The target is a SUF system NifU family Fe-S cluster assembly protein, or possibly one domain of it, from a Deltaproteobacteria bacterium.

Target sequence: MLSTADPLDALYRDVVLEHYRKPRNRKPLNHPSASALVQNPLCGDQVRVEIRLERDRLSEVSVRARGCSITVAAGSVMTELVRGCSAQEVRGLMTALRQIVYGEPAASALDDRLRAFARVAQLPARERCALLPWEGLVQALESDSSAA

Starting minibinder: SLKEKLKKFFIKEAKKNPPYMAVLIFKKEAEENGVSERTAKRYAKEFAGFFIKNAKLSRQDKEEFVKLLKGLDQ

A model of the two together, with the target as the first chain:
């Protein structure tokens, strides 16, 4: 259950709970390159993602999430992981997170902040909560007309 | 009172979060308000019991809360 001896529970607590209670990078960007608003139709969670691109890499990312703690924490973690990433690198990280939250085999050299979401595979119907901010980021990256 | 404030906080978080997260969030909030771990566990059991009795929960969420409450006794 909620055992302090379980390393997965400790990692989840150190990352997911922290990022829920103290979410990072929530301030709106002054001059975003693109933005997206996404919603989980099952639970109504909403995420607004704003990005700034420099040389096709993310120089700044802002996320404002409204919903469950998993969505809020996932958005906060995302903003830290994707700084400096290309769109392709973002898709790779999202694929890894999807594998983690669905309990599928994933690469062993993943950042602990992604691995922290492995507990989500044990929670009914919460996989989409973890992925929603990443869907918003991908949508923002795809909607940047200057990159088309 | 602090207990009433914490009860309202628990119910708010439990409405929008999985049961296990609601308990974790609550325990951290109680800790930051100076409530001992023993007292926080007791409050979590009481407030979860109230929430289960009075809220519309899916079968899965009810079962998860019941499992969590049993774990708090250990």
């Amino acid at each position: 259950m909620l055992s302090t001896a379980d390393p997965l529970d400790a990692l989840y607590r150190d990352v997911v709970l922290e990022h829920y209670r103290k979410p990072r990078n929530r301030k709106p960007l002054n001059h975003p390159s693109a933005s997206a608003l996404v919603q989980n139709p099952l639970c109504g969670d909403q995420v607004r993602v704003e990005i700034r691109l420099e040389r096709d890499r993310l120089s700044e990312v802002s996320v404002r999430a409204r919903g469950c703690s998993i969505t809020v924490a996932a958005g906060s973690v995302m903003t830290e992981l994707v700084r400096g990433c290309s769109a392709q690198e973002v898709r790779g990280l999202m694929t890894a997170l999807r594998q983690i939250v669905y309990g599928e085999p994933a690469a062993s050299a993943l950042d602990d902040r992604l691995r922290a979401f492995a507990r989500v595979a044990q929670l009914p119907a919460r996989e989409r909560c973890a992925l929603l901010p990443w869907e918003g980021l991908v949508q923002a990256l795809e909607s940047d007309s200057s990159a088309a | 009172s602090l207990k009433e404030k914490l009860k309202k906080f628990f119910i708010k978080e439990a409405k929008k979060n999985p049961p296990y997260m609601a308990v974790l969030i609550f325990k951290k909030e109680a800790e930051e308000n100076g409530v001992s771990e023993r007292t926080a566990k007791r409050y979590a059991k009481e407030f979860a019991g109230f929430f289960i009795k009075n809220a519309k929960l899916s079968r899965q969420d009810k079962e998860e809360f019941v499992k969590l409450l049993k774990g708090l006794d250990q």

All structures and changes in binding described here are computer predictions, not laboratory measurements.

## Round 1: P18E

With P18E, in a binder loop, predicted affinity is much higher. The proline rests against target R126, while the glutamate hydrogen bonds to target Y12 and lies against both that ring and L123. Binder N17 loses its packing on target S69, but the backbone of binder K16 gains a hydrogen bond to target R126, and binder E64 forms a salt bridge with target R119. Glutamate probably helps by supplying a polar tip that proline lacks. This design becomes the current lead.

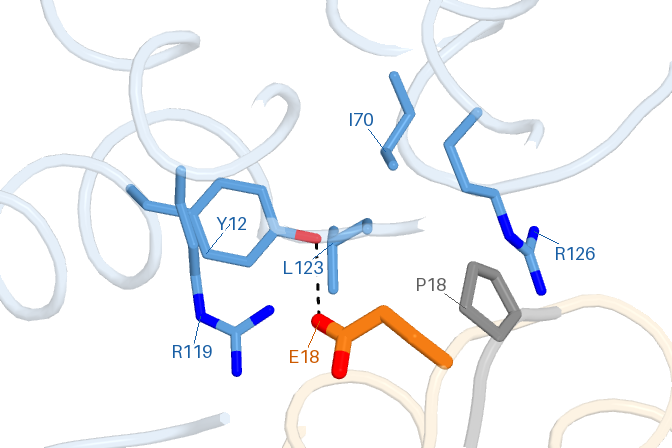
P18E with target Y12, L123 and R126, showing the old side chain in gray, the new one in orange and target residues in blue. Throughout, dashed lines are the polar contacts of just the one model drawn; a bond that most other predictions lack is treated as absent in the text.

## Round 2: E18Y

The calculation strongly disfavors E18Y. The glutamate's hold on target Y12 and L123 gives way to a complex with no reliable placement for the binder. Tyrosine can hydrogen bond too, but its bulky, uncharged ring may be a poor fit here. The lead keeps E18.

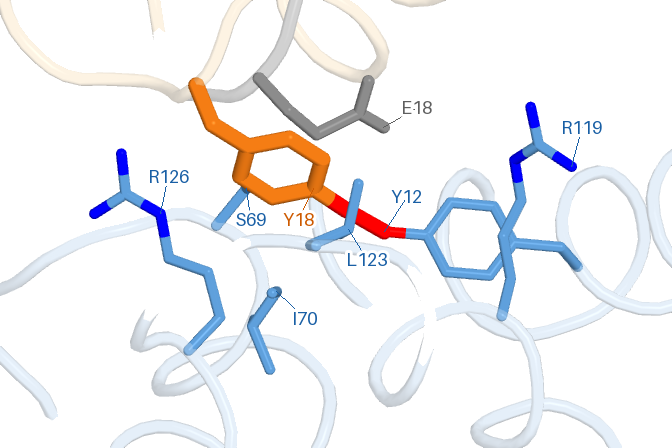
E18Y beside target Y12, R119, L123 and R126.

## Round 3: N17H

N17H, in the same loop, is predicted to be damaging. The asparagine hydrogen bonds to both the side chain and the backbone of target S69. Histidine keeps the side-chain bond and packs against target S69 and Y20, but drops the backbone bond. The binder also shifts, and although its E13 finds a salt bridge with target R21, its E13 and K16 lose their hydrogen bonds to target Y20. The compact amide seems to seat the loop better, and N17 stays.

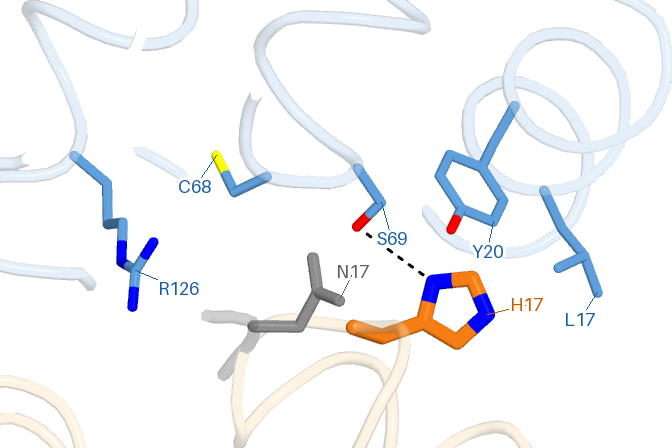
N17H near target Y20, C68 and S69.

## Round 4: E18A

Predicted affinity is far lower with E18A. Alanine cannot hydrogen bond to target Y12 and only grazes R126. Binder L24 picks up a contact with target L17, but the links from binder K16 to target R126 and from binder E64 to target R119 disappear. Both arrived with the glutamate, which suggests that it positions other parts of the binder too. The mutation is dropped.

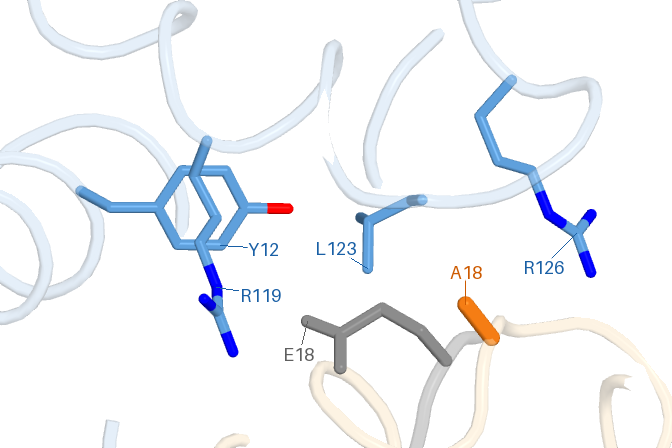
E18A with target Y12, L123 and R126.

## Round 5: K16E and K28E

Together, K16E in the binder's first helix and K28E in its second are disfavored by the calculation. K16 hydrogen bonds to target Y20 and the backbone of G67, and touches C68. E16 gives these up, keeps the backbone bond to target R126 and sits near the like-charged target D45. Residue 28 meanwhile moves its contact from target R21 to L17. Repulsion at position 16 is a plausible cause, though the two effects cannot be separated. Neither mutation is kept.

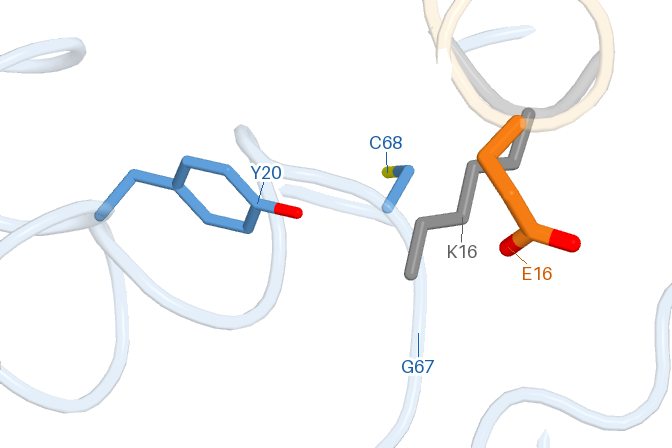
K16E near target Y20, G67 and C68.

## Round 6: E18D and K28R

The combination of E18D and K28R lowers predicted affinity. The shorter aspartate still hydrogen bonds to target Y12 and touches L123, but no longer packs against the tyrosine ring. R28 leans on target R21 as the lysine does, while bringing its positive charge close to those of target R21 and K22. Lost packing, repulsion or both could be responsible, and the current lead is unchanged.

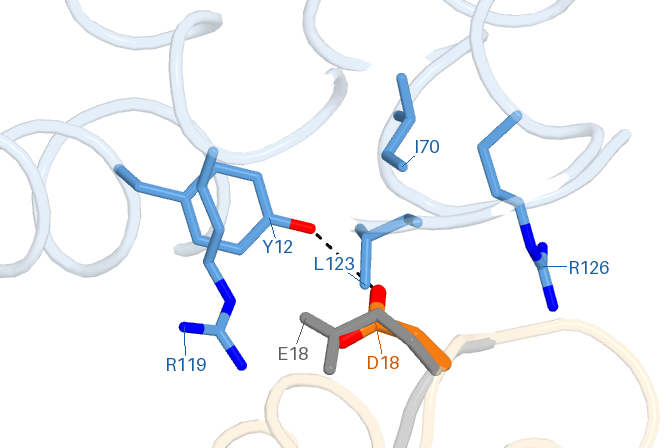
E18D beside target Y12, L123 and R126.

## Round 7: Y20D

Y20D, in the binder's second helix, is predicted to be severely damaging. The binder's tyrosine lies against target L2 and Y12, and with aspartate in its place no dependable bound arrangement emerges. A short, charged side chain is presumably unable to cover these largely nonpolar surfaces. The tyrosine stays.

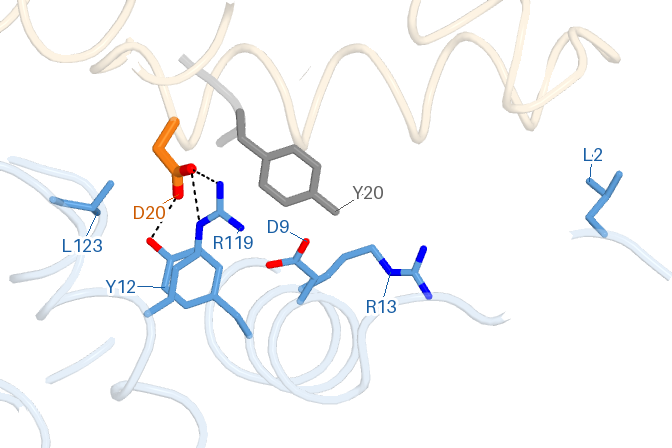
Y20D among target L2, D9, Y12 and R13.

## Round 8: Q60L

In the binder's fourth helix, Q60L leaves predicted affinity much lower. Glutamine hydrogen bonds to the backbone of target Q122 and rests on P124. Leucine, which has no polar tip, touches target A125 and R126 instead, and the binder shifts. Binder Y20 gains hydrogen bonds to target D9 and R119, but binder E13 and K16 lose theirs to target Y20. The glutamine may help fix the binder's orientation, and it is retained.

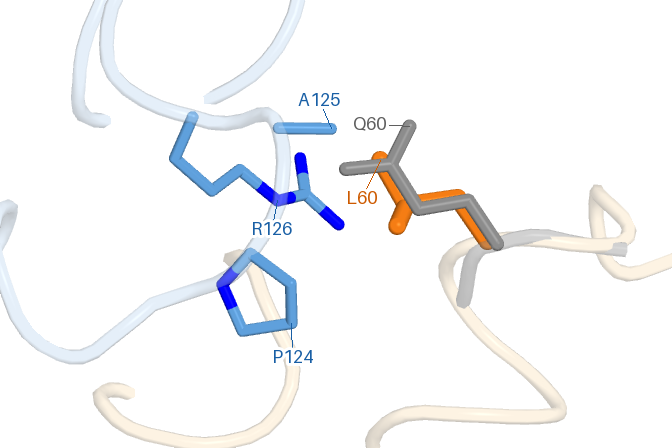
Q60L near target P124, A125 and R126, with the old binder overlaid on the new pose.

## Round 9: E13S

E13S, in the binder's first helix, is heavily disfavored by the calculation. The glutamate packs against target Y20 and hydrogen bonds to it, whereas serine makes no lasting contact with the target, probably because it is too short. Binder K16 also loses its bond to that tyrosine. New packing on target M1 and L2 evidently does not compensate, so the lead keeps E13.

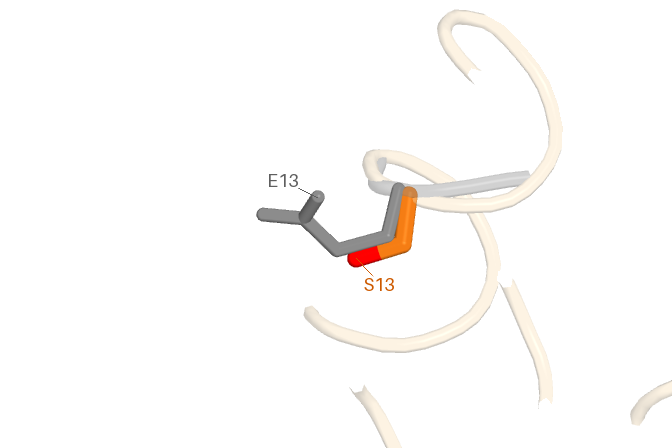
E13S, with the old binder overlaid on the new pose and no target residue close enough to draw.

## Round 10: E18Q

Predicted affinity falls sharply with E18Q. Glutamine is nearly the same shape as glutamate, yet it loses the hydrogen bond to target Y12 and only brushes L123. Binder Y20 comes away from target Y12, binder M21 from target L17, and binder E64 from target R119. Of the residues tried at position 18, only the acidic ones bond to Y12, which suggests that the charged carboxylate matters as well as length. E18 remains.

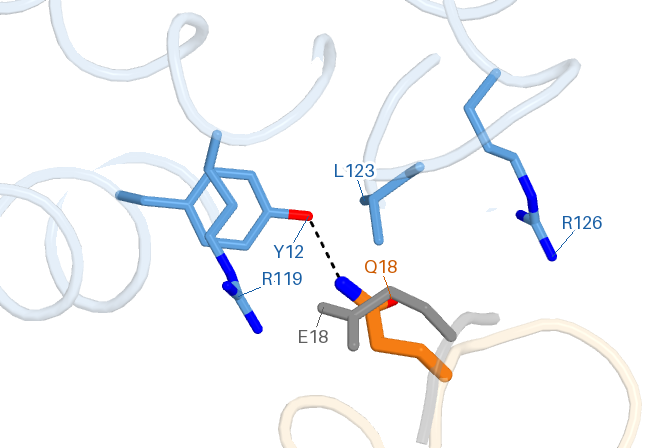
E18Q with target Y12, R119 and L123.

## Round 11: K28A

The calculation favors K28A. Alanine touches target R21 just as lysine does, and binder V23 gains a contact with target L2. Removing a positive charge beside the target's arginine may be what helps. That would be consistent with the earlier arginine at this position, though both it and the glutamate were tried only alongside other mutations. The design with A28 becomes the current lead.

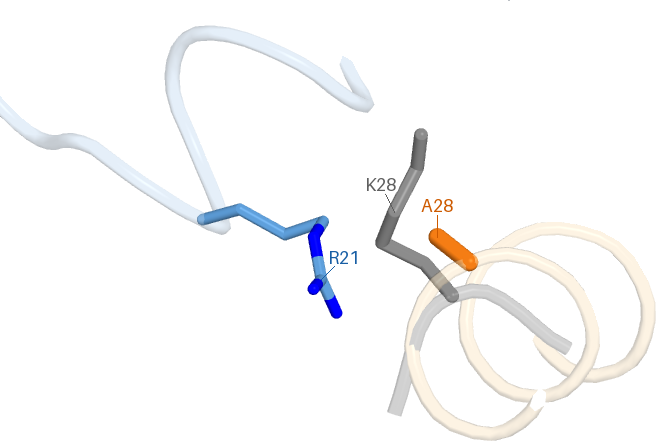
K28A next to target R21.

## Round 12: L24E and A44L

Pairing L24E in the binder's second helix with A44L in its third is predicted to be advantageous. L24 touches target L2 and R13, while E24 touches only R13. An acid may suit that positive neighbor, although no salt bridge appears. Residue 44 has no steady contact with the target before or after. Binder A28 gains packing on target L17, but other binder residues lose contacts with target M1, L2 and R119. The contacts do not clearly explain the gain, and neither mutation can be credited alone. Both enter the current lead.

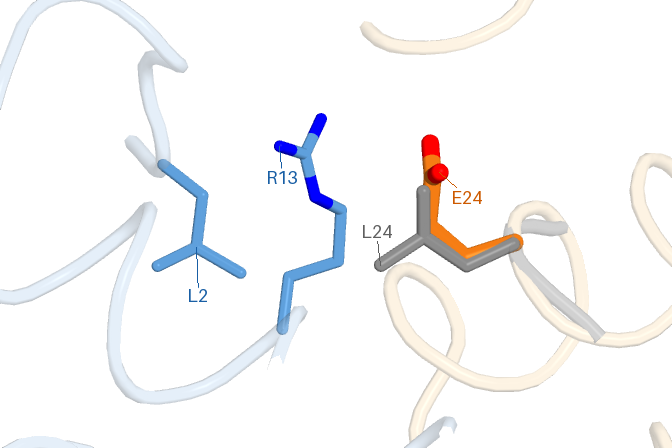
L24E beside target L2 and R13.

## Round 13: M21H

With M21H, in the binder's second helix, predicted affinity is far lower. Methionine nestles against target Y12, V16 and L17, a hydrophobic patch on a helix. The histidine variant cannot be placed on the target with confidence. A rigid, polar ring is likely a poor substitute for a flexible, greasy chain, and M21 is kept.

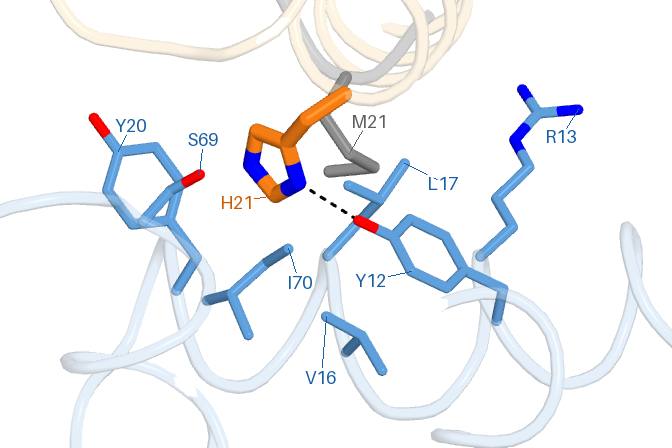
M21H among target Y12, V16 and L17.

## Round 14: E13R

E13R is disfavored by the calculation. Arginine still hydrogen bonds to target Y20 but lacks the glutamate's packing against it. Binder K16 leaves target Y20 and C68 for a salt bridge with target D45, and binder A28 loses target L17, although binder E64 pairs with target R119 again. Both arginine and serine at position 13 cost K16 its bond to the tyrosine, so the glutamate may help hold that lysine in place. The lead stays as it is.

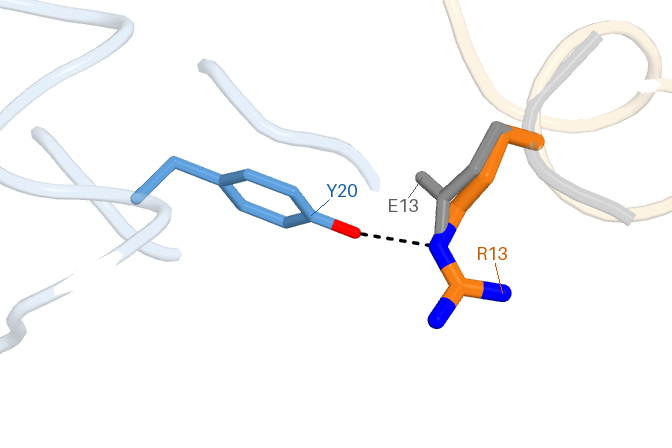
E13R next to target Y20.

## Round 15: M21W

M21W is predicted to be highly damaging. In place of methionine's fit against target Y12, V16 and L17, there is again no trustworthy bound pose. Tryptophan is hydrophobic, so that property alone seems insufficient. Taken with histidine, it suggests that the patch prefers a slim, flexible side chain to a ring. The methionine stays.

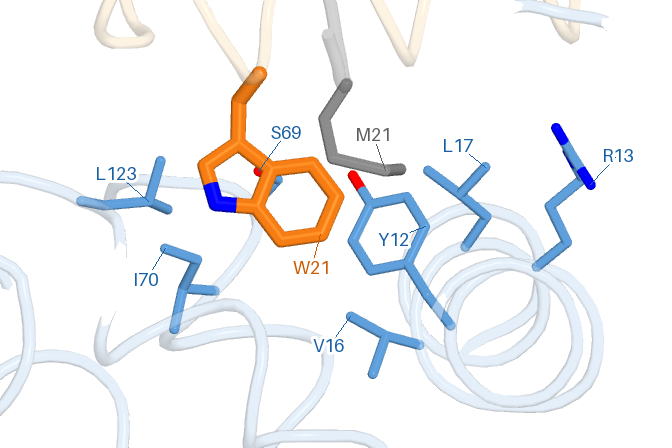
M21W with target Y12, V16 and L17.

## Round 16: K16W

Predicted affinity is much lower with K16W. The lysine hydrogen bonds to target Y20, touches C68 and bonds to R126 through its backbone. Tryptophan instead lies against target L123, P124 and R126, with the binder in a different pose. Like glutamate earlier, it fails to keep the bond to target Y20, which suggests a role for lysine's long reach and amino tip. The mutation is not carried forward.

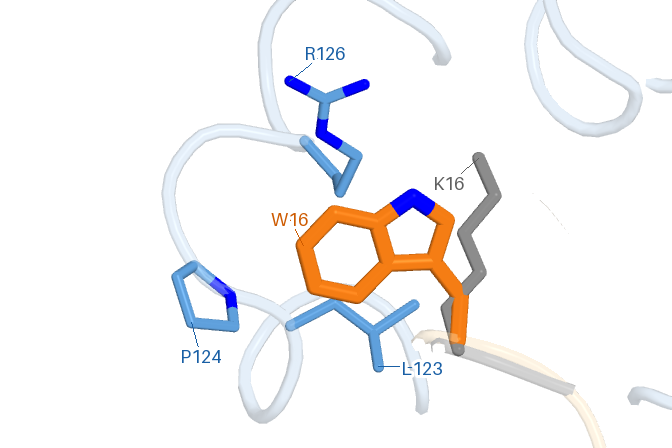
K16W near target L123, P124 and R126, with the old binder overlaid on the new pose.

## The final design

The best design overall comes from round 12 and carries P18E, L24E, K28A and A44L. Its predicted affinity is much higher than that of the starting binder, and its interface is modelled with confidence.

Final sequence: SLKEKLKKFFIKEAKKNEPYMAVEIFKAEAEENGVSERTAKRYLKEFAGFFIKNAKLSRQDKEEFVKLLKGLDQ

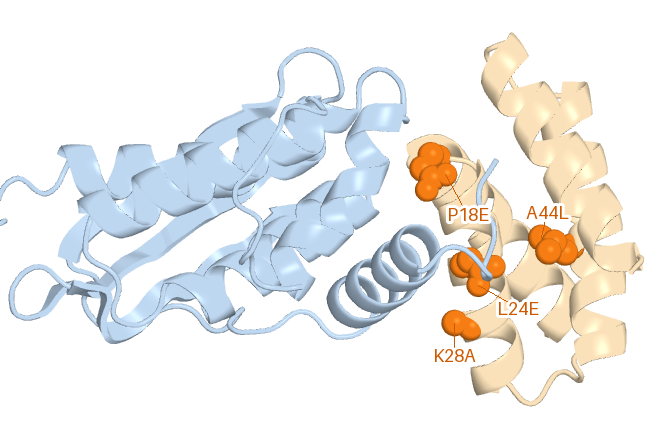
The whole final complex, with the target in pale blue, the binder in pale orange and side chains that differ from the start as orange spheres.

## What this target wants

The predictions favor a binder that surrounds target Y12 with both polar and hydrophobic contacts. Binder position 18 does best with glutamate, which hydrogen bonds to that tyrosine and packs against it and target L123. Binder Y20 supplies an aromatic ring against target L2, Y12 and R13, and binder M21 supplies a flexible nonpolar chain against target Y12, V16 and L17. Uncharged residues at 18, aspartate at 20 and rings at 21 all fare badly in the calculation.

Around this core, the predictions favor well-placed polar side chains: binder E13 and K16 for target Y20, binder N17 for target S69, and binder Q60 beside target Q122 and P124. Replacements here often gain contacts elsewhere while losing the hold on target Y20, and predicted affinity drops.

Near target R21, the calculation prefers a small, neutral residue at binder position 28 to lysine, with binder E29 and E32 providing salt bridges, though those two were never varied. E24 and L44 are supported only as a pair. Paired mutations also hint, less firmly, that it is best to avoid positive charge beside target R21 and K22, and negative charge beside target D45.